# Changes to a nanobody against a Methylobacterium DUF6894 protein

The target is a DUF6894 domain-containing protein from Methylobacterium.

Target sequence: MPRYFFDVHDGGPEFDDTGTELAGPDESYAKARSLLPDIAREEIPRNGDHRTFTVLVKDENGQPVYSATLTYAGIRLQR

Starting nanobody, numbered sequentially along the chain: EVQLVESGGGLVQPGRSLTLSCAASGELFHVLKMGWYRQAPGKQRELVAAINRRRITYADSVKGRFTISRDNAKNSIYLQMNSLRPEDTALYYCARPQSLLDPDLYWGQGTQVTVSS

Folding the sequences together gives this model.
């Protein structure tokens, strides 16, 4: 099965050195879309009003095949 | 599927140091929360230290004495234990979830740390 690598960028890169065997590129897109909200769910309550998270998916040859970004921006509306 | 192997436990005198290691298998190591837990005889298992990407948490009883670290290239976490005390005597477990928000943890078999004169 092909192997895909899911790098995370959140103020700095965190490289996926192991990778995940998936049936093909559609599964890698789905995996990235699942991973990104999970990271945000864990991080946003602990890190204030502004964060940006990117998942970059690469294939076995190091070629980018998918990139997804989520930005959270909270605004305090009185004080 | 997910396997966790702890090592580095032993018998040491008070005030000495040990380093525990945990080698983990499985996918997405670089983003998962991992941690060290301990269980002393007759007590419930308690969190000692956790690492989530770059965020680190320590139990109050070990803060300043223990240091957790992670090496993503080796799929490993470590616990440096300094200034050991008899109350640190316990079976130390490495733990990780199957996925990032999974409340269920996979545990290793544990490594015994005994601090005694």
């Amino acid at each position: 099965m092909p192997r895909y690598f899911f790098d995370v960028h959140d103020g700095g890169p965190e490289f996926d050195d192991t990778g995940t065997e998936l049936a093909g590129p559609d599964e890698s897109y789905a995996k990235a879309r699942s991973l990104l909200p999970d990271i945000a769910r864990e991080e946003i309550p602990r890190n204030g009003d502004h964060r940006t998270f990117t998942v970059l998916v690469k294939d076995e040859n190091g070629q980018p095949v998918y990139s997804a970004t989520l930005t959270y921006a909270g605004i305090r509306l009185q004080r | 599927e997910v396997q966790l192997v702890e090592s580095g436990g032993g018998l040491v005198q008070p005030g000495r140091s040990l380093t525990l290691s945990c080698a983990a298998s499985g996918e997405l190591f670089h983003v998962l929360k991992m941690g060290w837990y301990r269980q002393a005889p007759g007590k419930q298992r308690e969190l000692v230290a956790a690492i989530n990407r770059r965020r680190i948490t320590y139990a109050d009883s070990v803060k300043g004495r223990f240091t957790i670290s992670r090496d993503n290239a080796k799929n490993s976490i470590y616990l440096q234990m300094n200034s050991l005390r008899p109350e640190d005597t316990a079976l130390y477990y490495c733990a990780r979830p199957q996925s990032l928000l999974d409340p269920d943890l996979y545990w290793g078999q544990g490594t015994q740390v005994t601090v005694s004169s």

Every structure here, and every gain or loss in binding, is computed rather than measured.

## Trial 1: G26E

Assume G26E is introduced. Is binding predicted to drop?

Prediction: Yes, it drops. The binder's Gly26, in CDR1, only grazes target Thr18. With glutamate there, the nanobody cannot be placed confidently, so contacts offer no explanation. The starting design remains the incumbent.

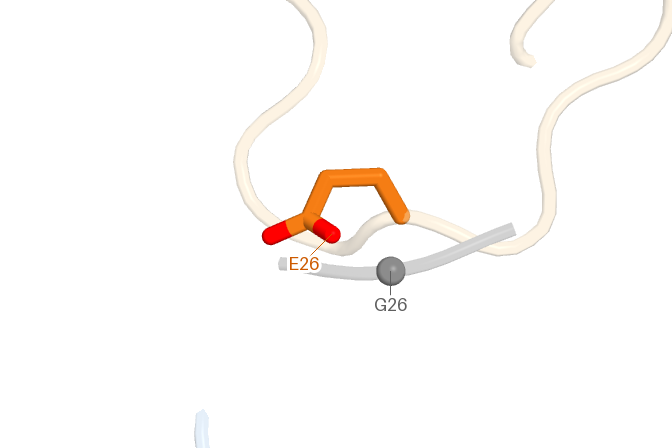
G26E laid onto the earlier pose, with the old residue gray and the new one orange; target residues, blue in close-ups, are too distant to be drawn here. Only one of the repeated predictions is pictured each time, with dashes for its possible hydrogen bonds; the text goes by what most predictions agree on, which may be fewer bonds.

## Trial 2: L28I

Does L28I leave modelled binding intact?

Prediction: No, it impairs binding. Leu28 in CDR1 rests against Phe6 on a target strand, whereas the isoleucine variant has no reliable pose. Branching nearer the backbone may spoil the fit, even though both side chains are hydrophobic.

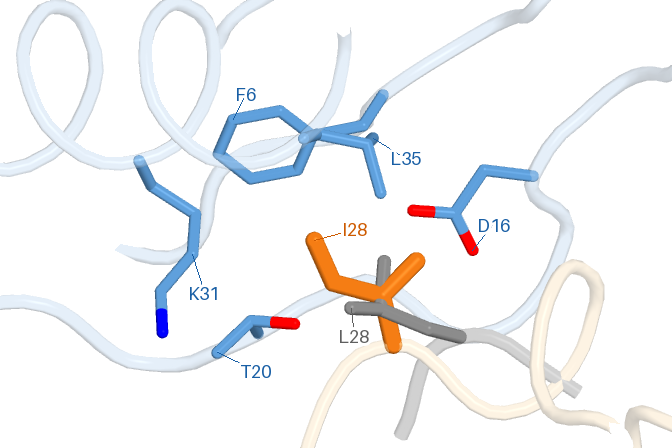
L28I with target Phe6, Asp16, Thr20, Lys31 and Leu35.

## Trial 3: R53F

Is predicted binding preserved in the R53F variant?

Prediction: Preserved and improved. Arg53 in CDR2 forms salt bridges with target Asp10, Glu14 and Glu43, but lies near the target's positive Arg51. Phenylalanine instead packs against target Val8, Glu14 and Glu43, suggesting that this site rewards nonpolar contact despite its acidic residues. The binder's Lys33 and Asn52 loosen their hold on target Glu42. R53F is carried forward.

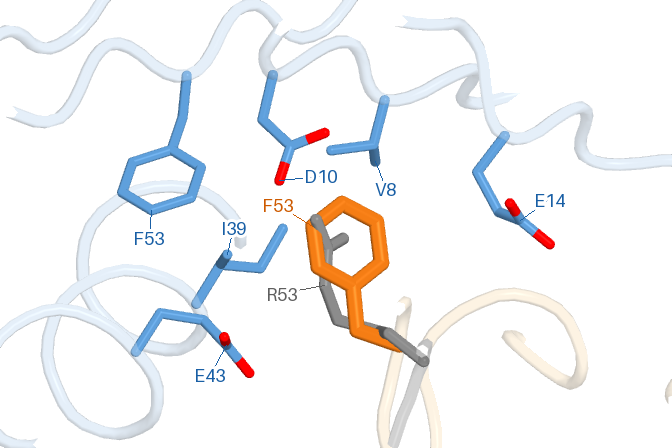
R53F with target Val8, Asp10, Glu14, Ile39 and Glu43.

## Trial 4: N52V

Compare the N52V variant with the incumbent: which is expected to bind more tightly?

Prediction: The variant, which becomes the incumbent. Asn52 in CDR2 now only brushes target Glu42 and Glu43, and valine just reaches Glu43. The binder's Val31 gains contact with Ile39 on a target helix. Replacing a polar group that has lost its hydrogen bond may help the loops settle.

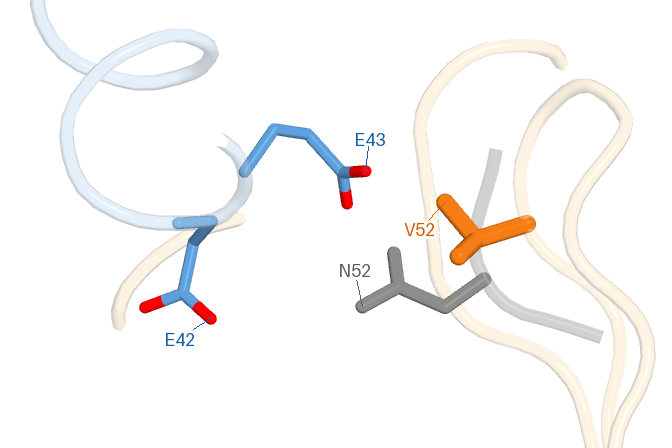
N52V beside target Glu42 and Glu43.

## Trial 5: K33E

Going by predicted binding, is K33E a change I would regret ordering?

Prediction: Probably; binding gets worse. Neither lysine nor glutamate at this CDR1 position holds a steady target contact. The cost may be indirect: binder Val31 loses target Ile39, although binder Leu28 gains target Lys31. The incumbent stands.

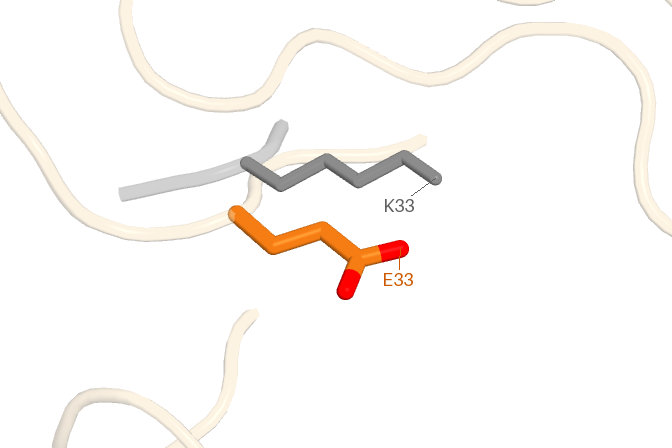
K33E, with no target residue near enough to draw.

## Trial 6: G26R

Which label fits G26R: beneficial, detrimental or neutral?

Prediction: Detrimental. Arginine, like glycine, scarcely reaches target Thr18. Elsewhere, binder Val31 loses target Ile39, and binder Lys33 approaches the like-charged target Arg46. Since either charge at position 26 fares worse, the loss of glycine itself may be the problem.

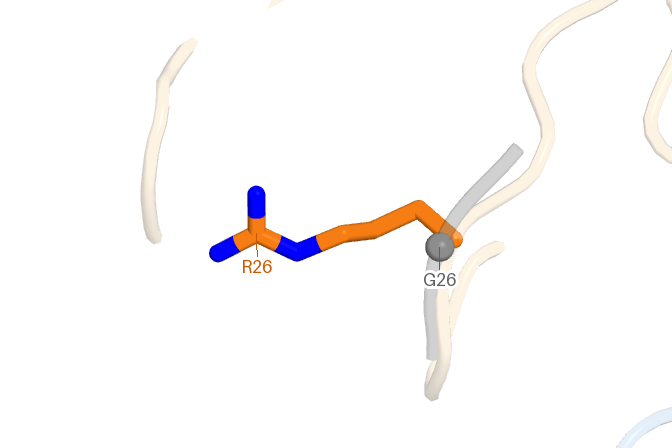
G26R, with no target residue in drawing range.

## Trial 7: L28I

Assume L28I is introduced now that R53F and N52V are present. Is binding predicted to drop?

Prediction: Yes, sharply. In this incumbent, Leu28 lies against Leu35 on a target helix. Isoleucine again leaves the binding pose uncertain, which supports the idea that leucine's shape matters here.

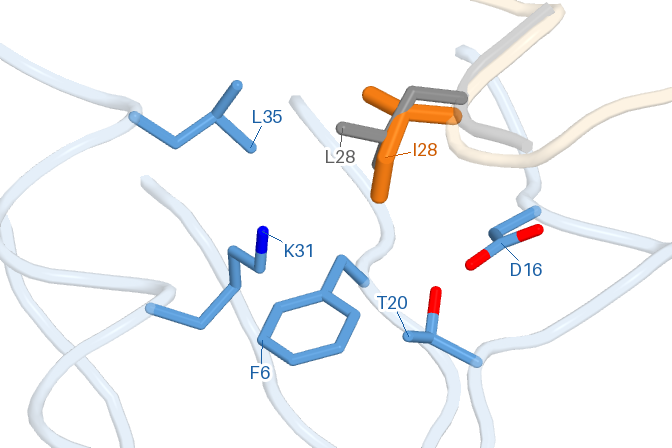
L28I among target Phe6, Asp16, Thr20, Lys31 and Leu35.

## Trial 8: L32Y

Does L32Y leave modelled binding intact?

Prediction: Yes, and it improves it. Neither residue at this CDR1 position contacts the target steadily, so tyrosine may act by shaping the loop. Binder Leu28 gains packing with target Phe6, and binder Val52 with target Glu43. In exchange, binder Val31 and Leu101 lose target Val8 and Glu42 respectively, and binder Lys33 comes near target Arg46. L32Y is kept.

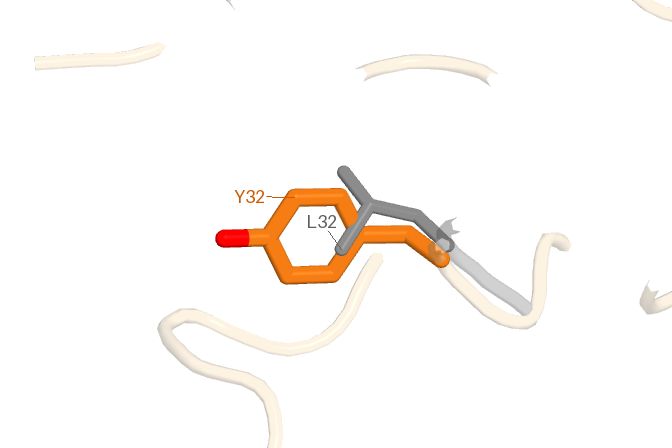
L32Y, with no target residue close enough to show.

## Trial 9: V31Y

Is predicted binding preserved in the V31Y variant?

Prediction: No, it is greatly reduced. Val31 in CDR1 sits against target Ile39, and the variant yields no dependable pose. A large aromatic ring probably overfills a space suited to valine.

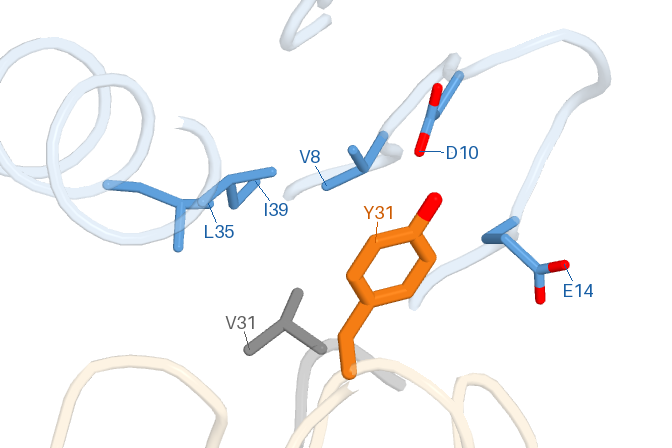
V31Y with target Val8, Asp10, Glu14, Leu35 and Ile39.

## Trial 10: G26S

Compare the G26S variant with the incumbent: which is expected to bind more tightly?

Prediction: The incumbent, by a wide margin. Serine gives up only glycine's faint contact with target Thr18, too little to explain the result. With glutamate and arginine also faring worse, CDR1 may need a backbone conformation that glycine adopts most easily.

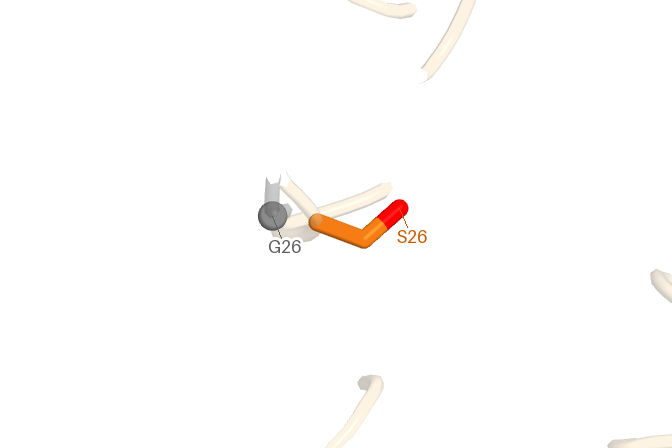
G26S, with no target residue near enough to appear.

## Trial 11: F53R

Going by predicted binding, would I regret ordering F53R?

Prediction: Probably; binding weakens. The binder's Phe53 now nestles among target Val8, Glu14, Ile39 and Glu43. Restoring arginine brings salt bridges to target Asp10, Glu42 and Glu43 but gives up Val8 and Ile39. Charge pairing apparently does not repay the lost hydrophobic contact.

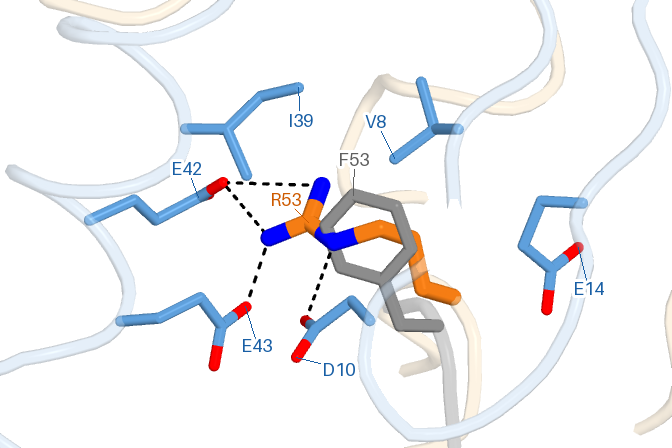
F53R with target Val8, Asp10, Glu14, Ile39, Glu42 and Glu43.

## Trial 12: F53N

Which label fits F53N: beneficial, detrimental or neutral?

Prediction: Strongly detrimental. The change removes the ring that reaches target Val8 and Ile39, and no trustworthy pose emerges. Small, polar asparagine presumably supplies neither phenylalanine's packing nor arginine's partly compensating salt bridges.

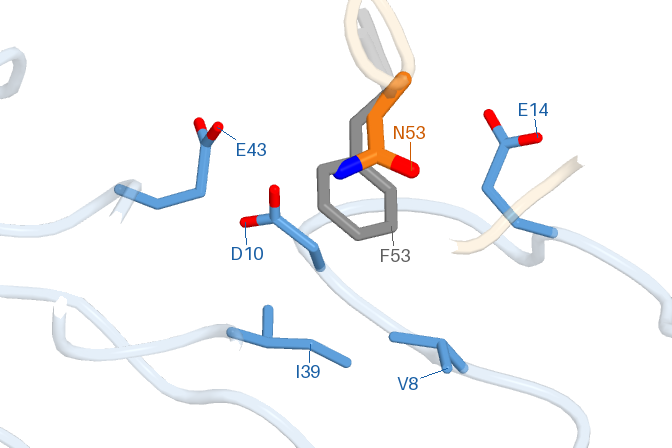
F53N laid onto the earlier pose, with target Val8, Asp10, Glu14, Ile39 and Glu43.

## Trial 13: H30F

Assume H30F is introduced. Is binding predicted to drop?

Prediction: Yes, steeply. His30 in CDR1 hydrogen-bonds to the backbone of target Phe6 and lies along target Glu14, Phe15 and Asp16. Phenylalanine contacts target Val8, Glu14 and Asp16, but its ring cannot make that bond. Binder Leu28, Val52 and Phe53 also lose contacts, suggesting that histidine anchors its surroundings.

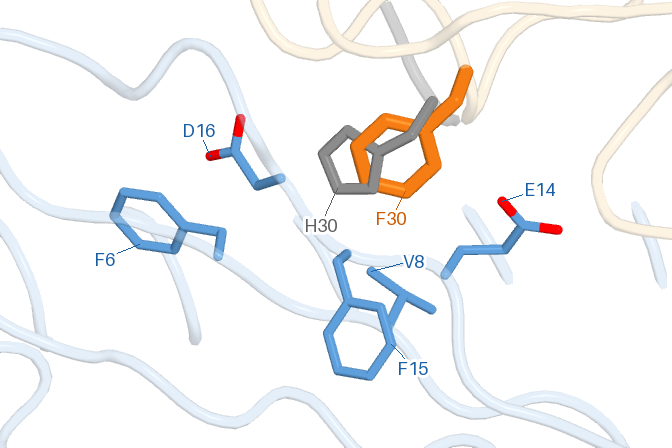
H30F with target Phe6, Val8, Glu14, Phe15 and Asp16.

## Trial 14: L100R

Does L100R leave modelled binding intact?

Prediction: No, it impairs binding. Leu100 in CDR3 leans on Asp38 in a target helix. Arginine does the same without gaining a salt bridge, while binder Leu28, Val31 and Val52 lose target Leu35, Ile39 and Glu43 respectively. The longer, charged side chain may shift the nanobody against the helix.

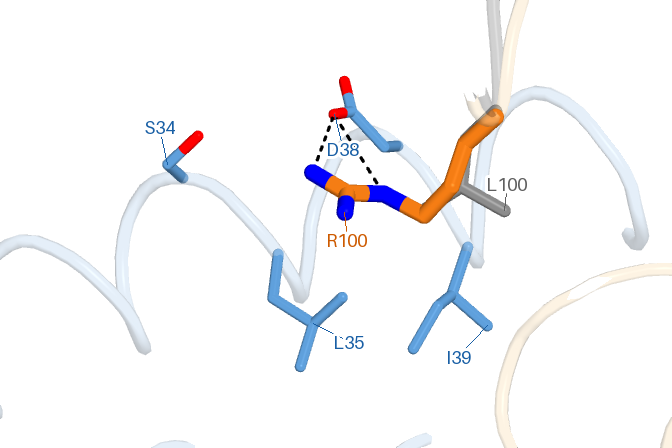
L100R with target Ser34, Leu35, Asp38 and Ile39.

## Trial 15: L28Q

Is predicted binding preserved in the L28Q variant?

Prediction: No, it is much reduced. Binder Leu28 now spans target Phe6 and Leu35, while the glutamine variant cannot be positioned with confidence. A polar amide probably suits this hydrophobic patch poorly, and the isoleucine trials suggest that shape counts too.

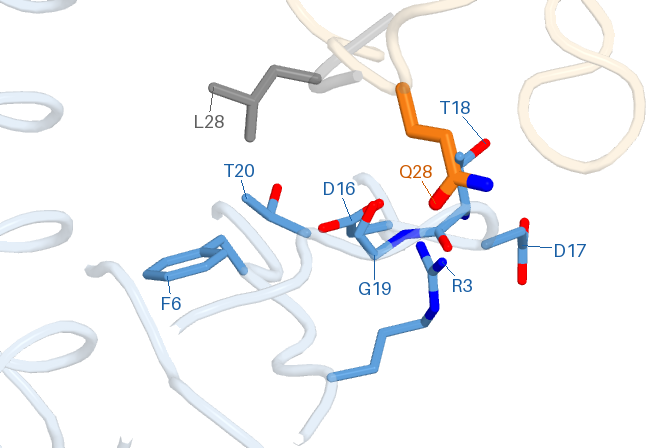
L28Q laid onto the earlier pose, with target Arg3, Phe6 and Asp16 through Thr20.

## Trial 16: V31L

Compare the V31L variant with the incumbent: which is expected to bind more tightly?

Prediction: The incumbent, by far. Binder Val31 meets target Ile39, but leucine leaves the pose unresolved. Together with the tyrosine result, this suggests little room for anything larger than valine.

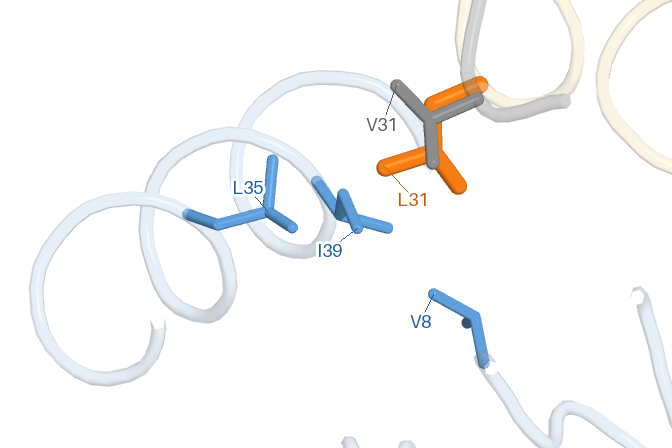
V31L laid onto the earlier pose, with target Val8, Leu35 and Ile39.

## Trial 17: K33E

With L32Y in place, would I regret ordering K33E, going by predicted binding?

Prediction: No, it improves binding and is kept. Binder Lys33 now sits near target Arg46, and glutamate removes that like-charge pairing without making a steady contact itself. Binder Leu101 gains packing and a hydrogen bond from its backbone to target Glu42. The same change hurts in trial 5, where Tyr32 and the pairing are absent, so relief of repulsion plausibly explains the difference.

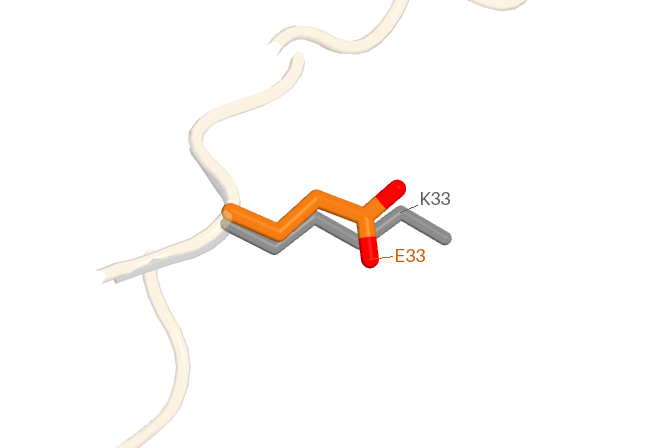
K33E, with no target residue close enough to draw.

## The final design

The best design carries L32Y/K33E/N52V/R53F. It is predicted to bind far better than the start, and its interface is modelled with confidence.

Final sequence: EVQLVESGGGLVQPGRSLTLSCAASGELFHVYEMGWYRQAPGKQRELVAAIVFRRITYADSVKGRFTISRDNAKNSIYLQMNSLRPEDTALYYCARPQSLLDPDLYWGQGTQVTVSS

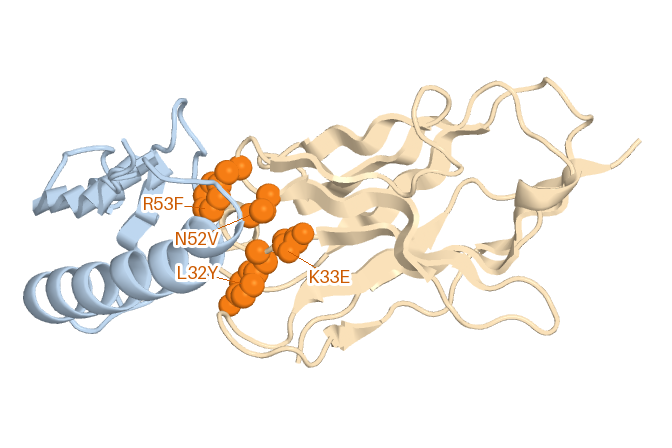
The whole final complex, with the target pale blue, the binder pale orange and side chains that differ from the start as orange spheres.

## What this target wants from a binder

The predictions favor closely fitted hydrophobic side chains, despite the site's many acidic residues: binder Leu28 against target Phe6 and Leu35, compact Val31 against target Ile39, and aromatic Phe53 against target Val8 and Ile39. At binder position 30 they favor histidine, which can hydrogen-bond to the target backbone.

In CDR3, Leu100 and Leu101 cover the target helix at Asp38, Arg41 and Glu42. Polar contacts, untested by these changes, include binder Arg55 with target Glu43 and framework Arg70 and Asn72 with target Glu14. Gly26, Tyr32 and Val52 in the binder seem to help indirectly, and Glu33 is favored only once Tyr32 is present.

The predictions argue against replacing the binder's Gly26 or His30, using isoleucine or glutamine at 28, enlarging 31, or making 53 polar. They also discourage placing arginine at 53 or 100 merely because an acidic target residue is nearby.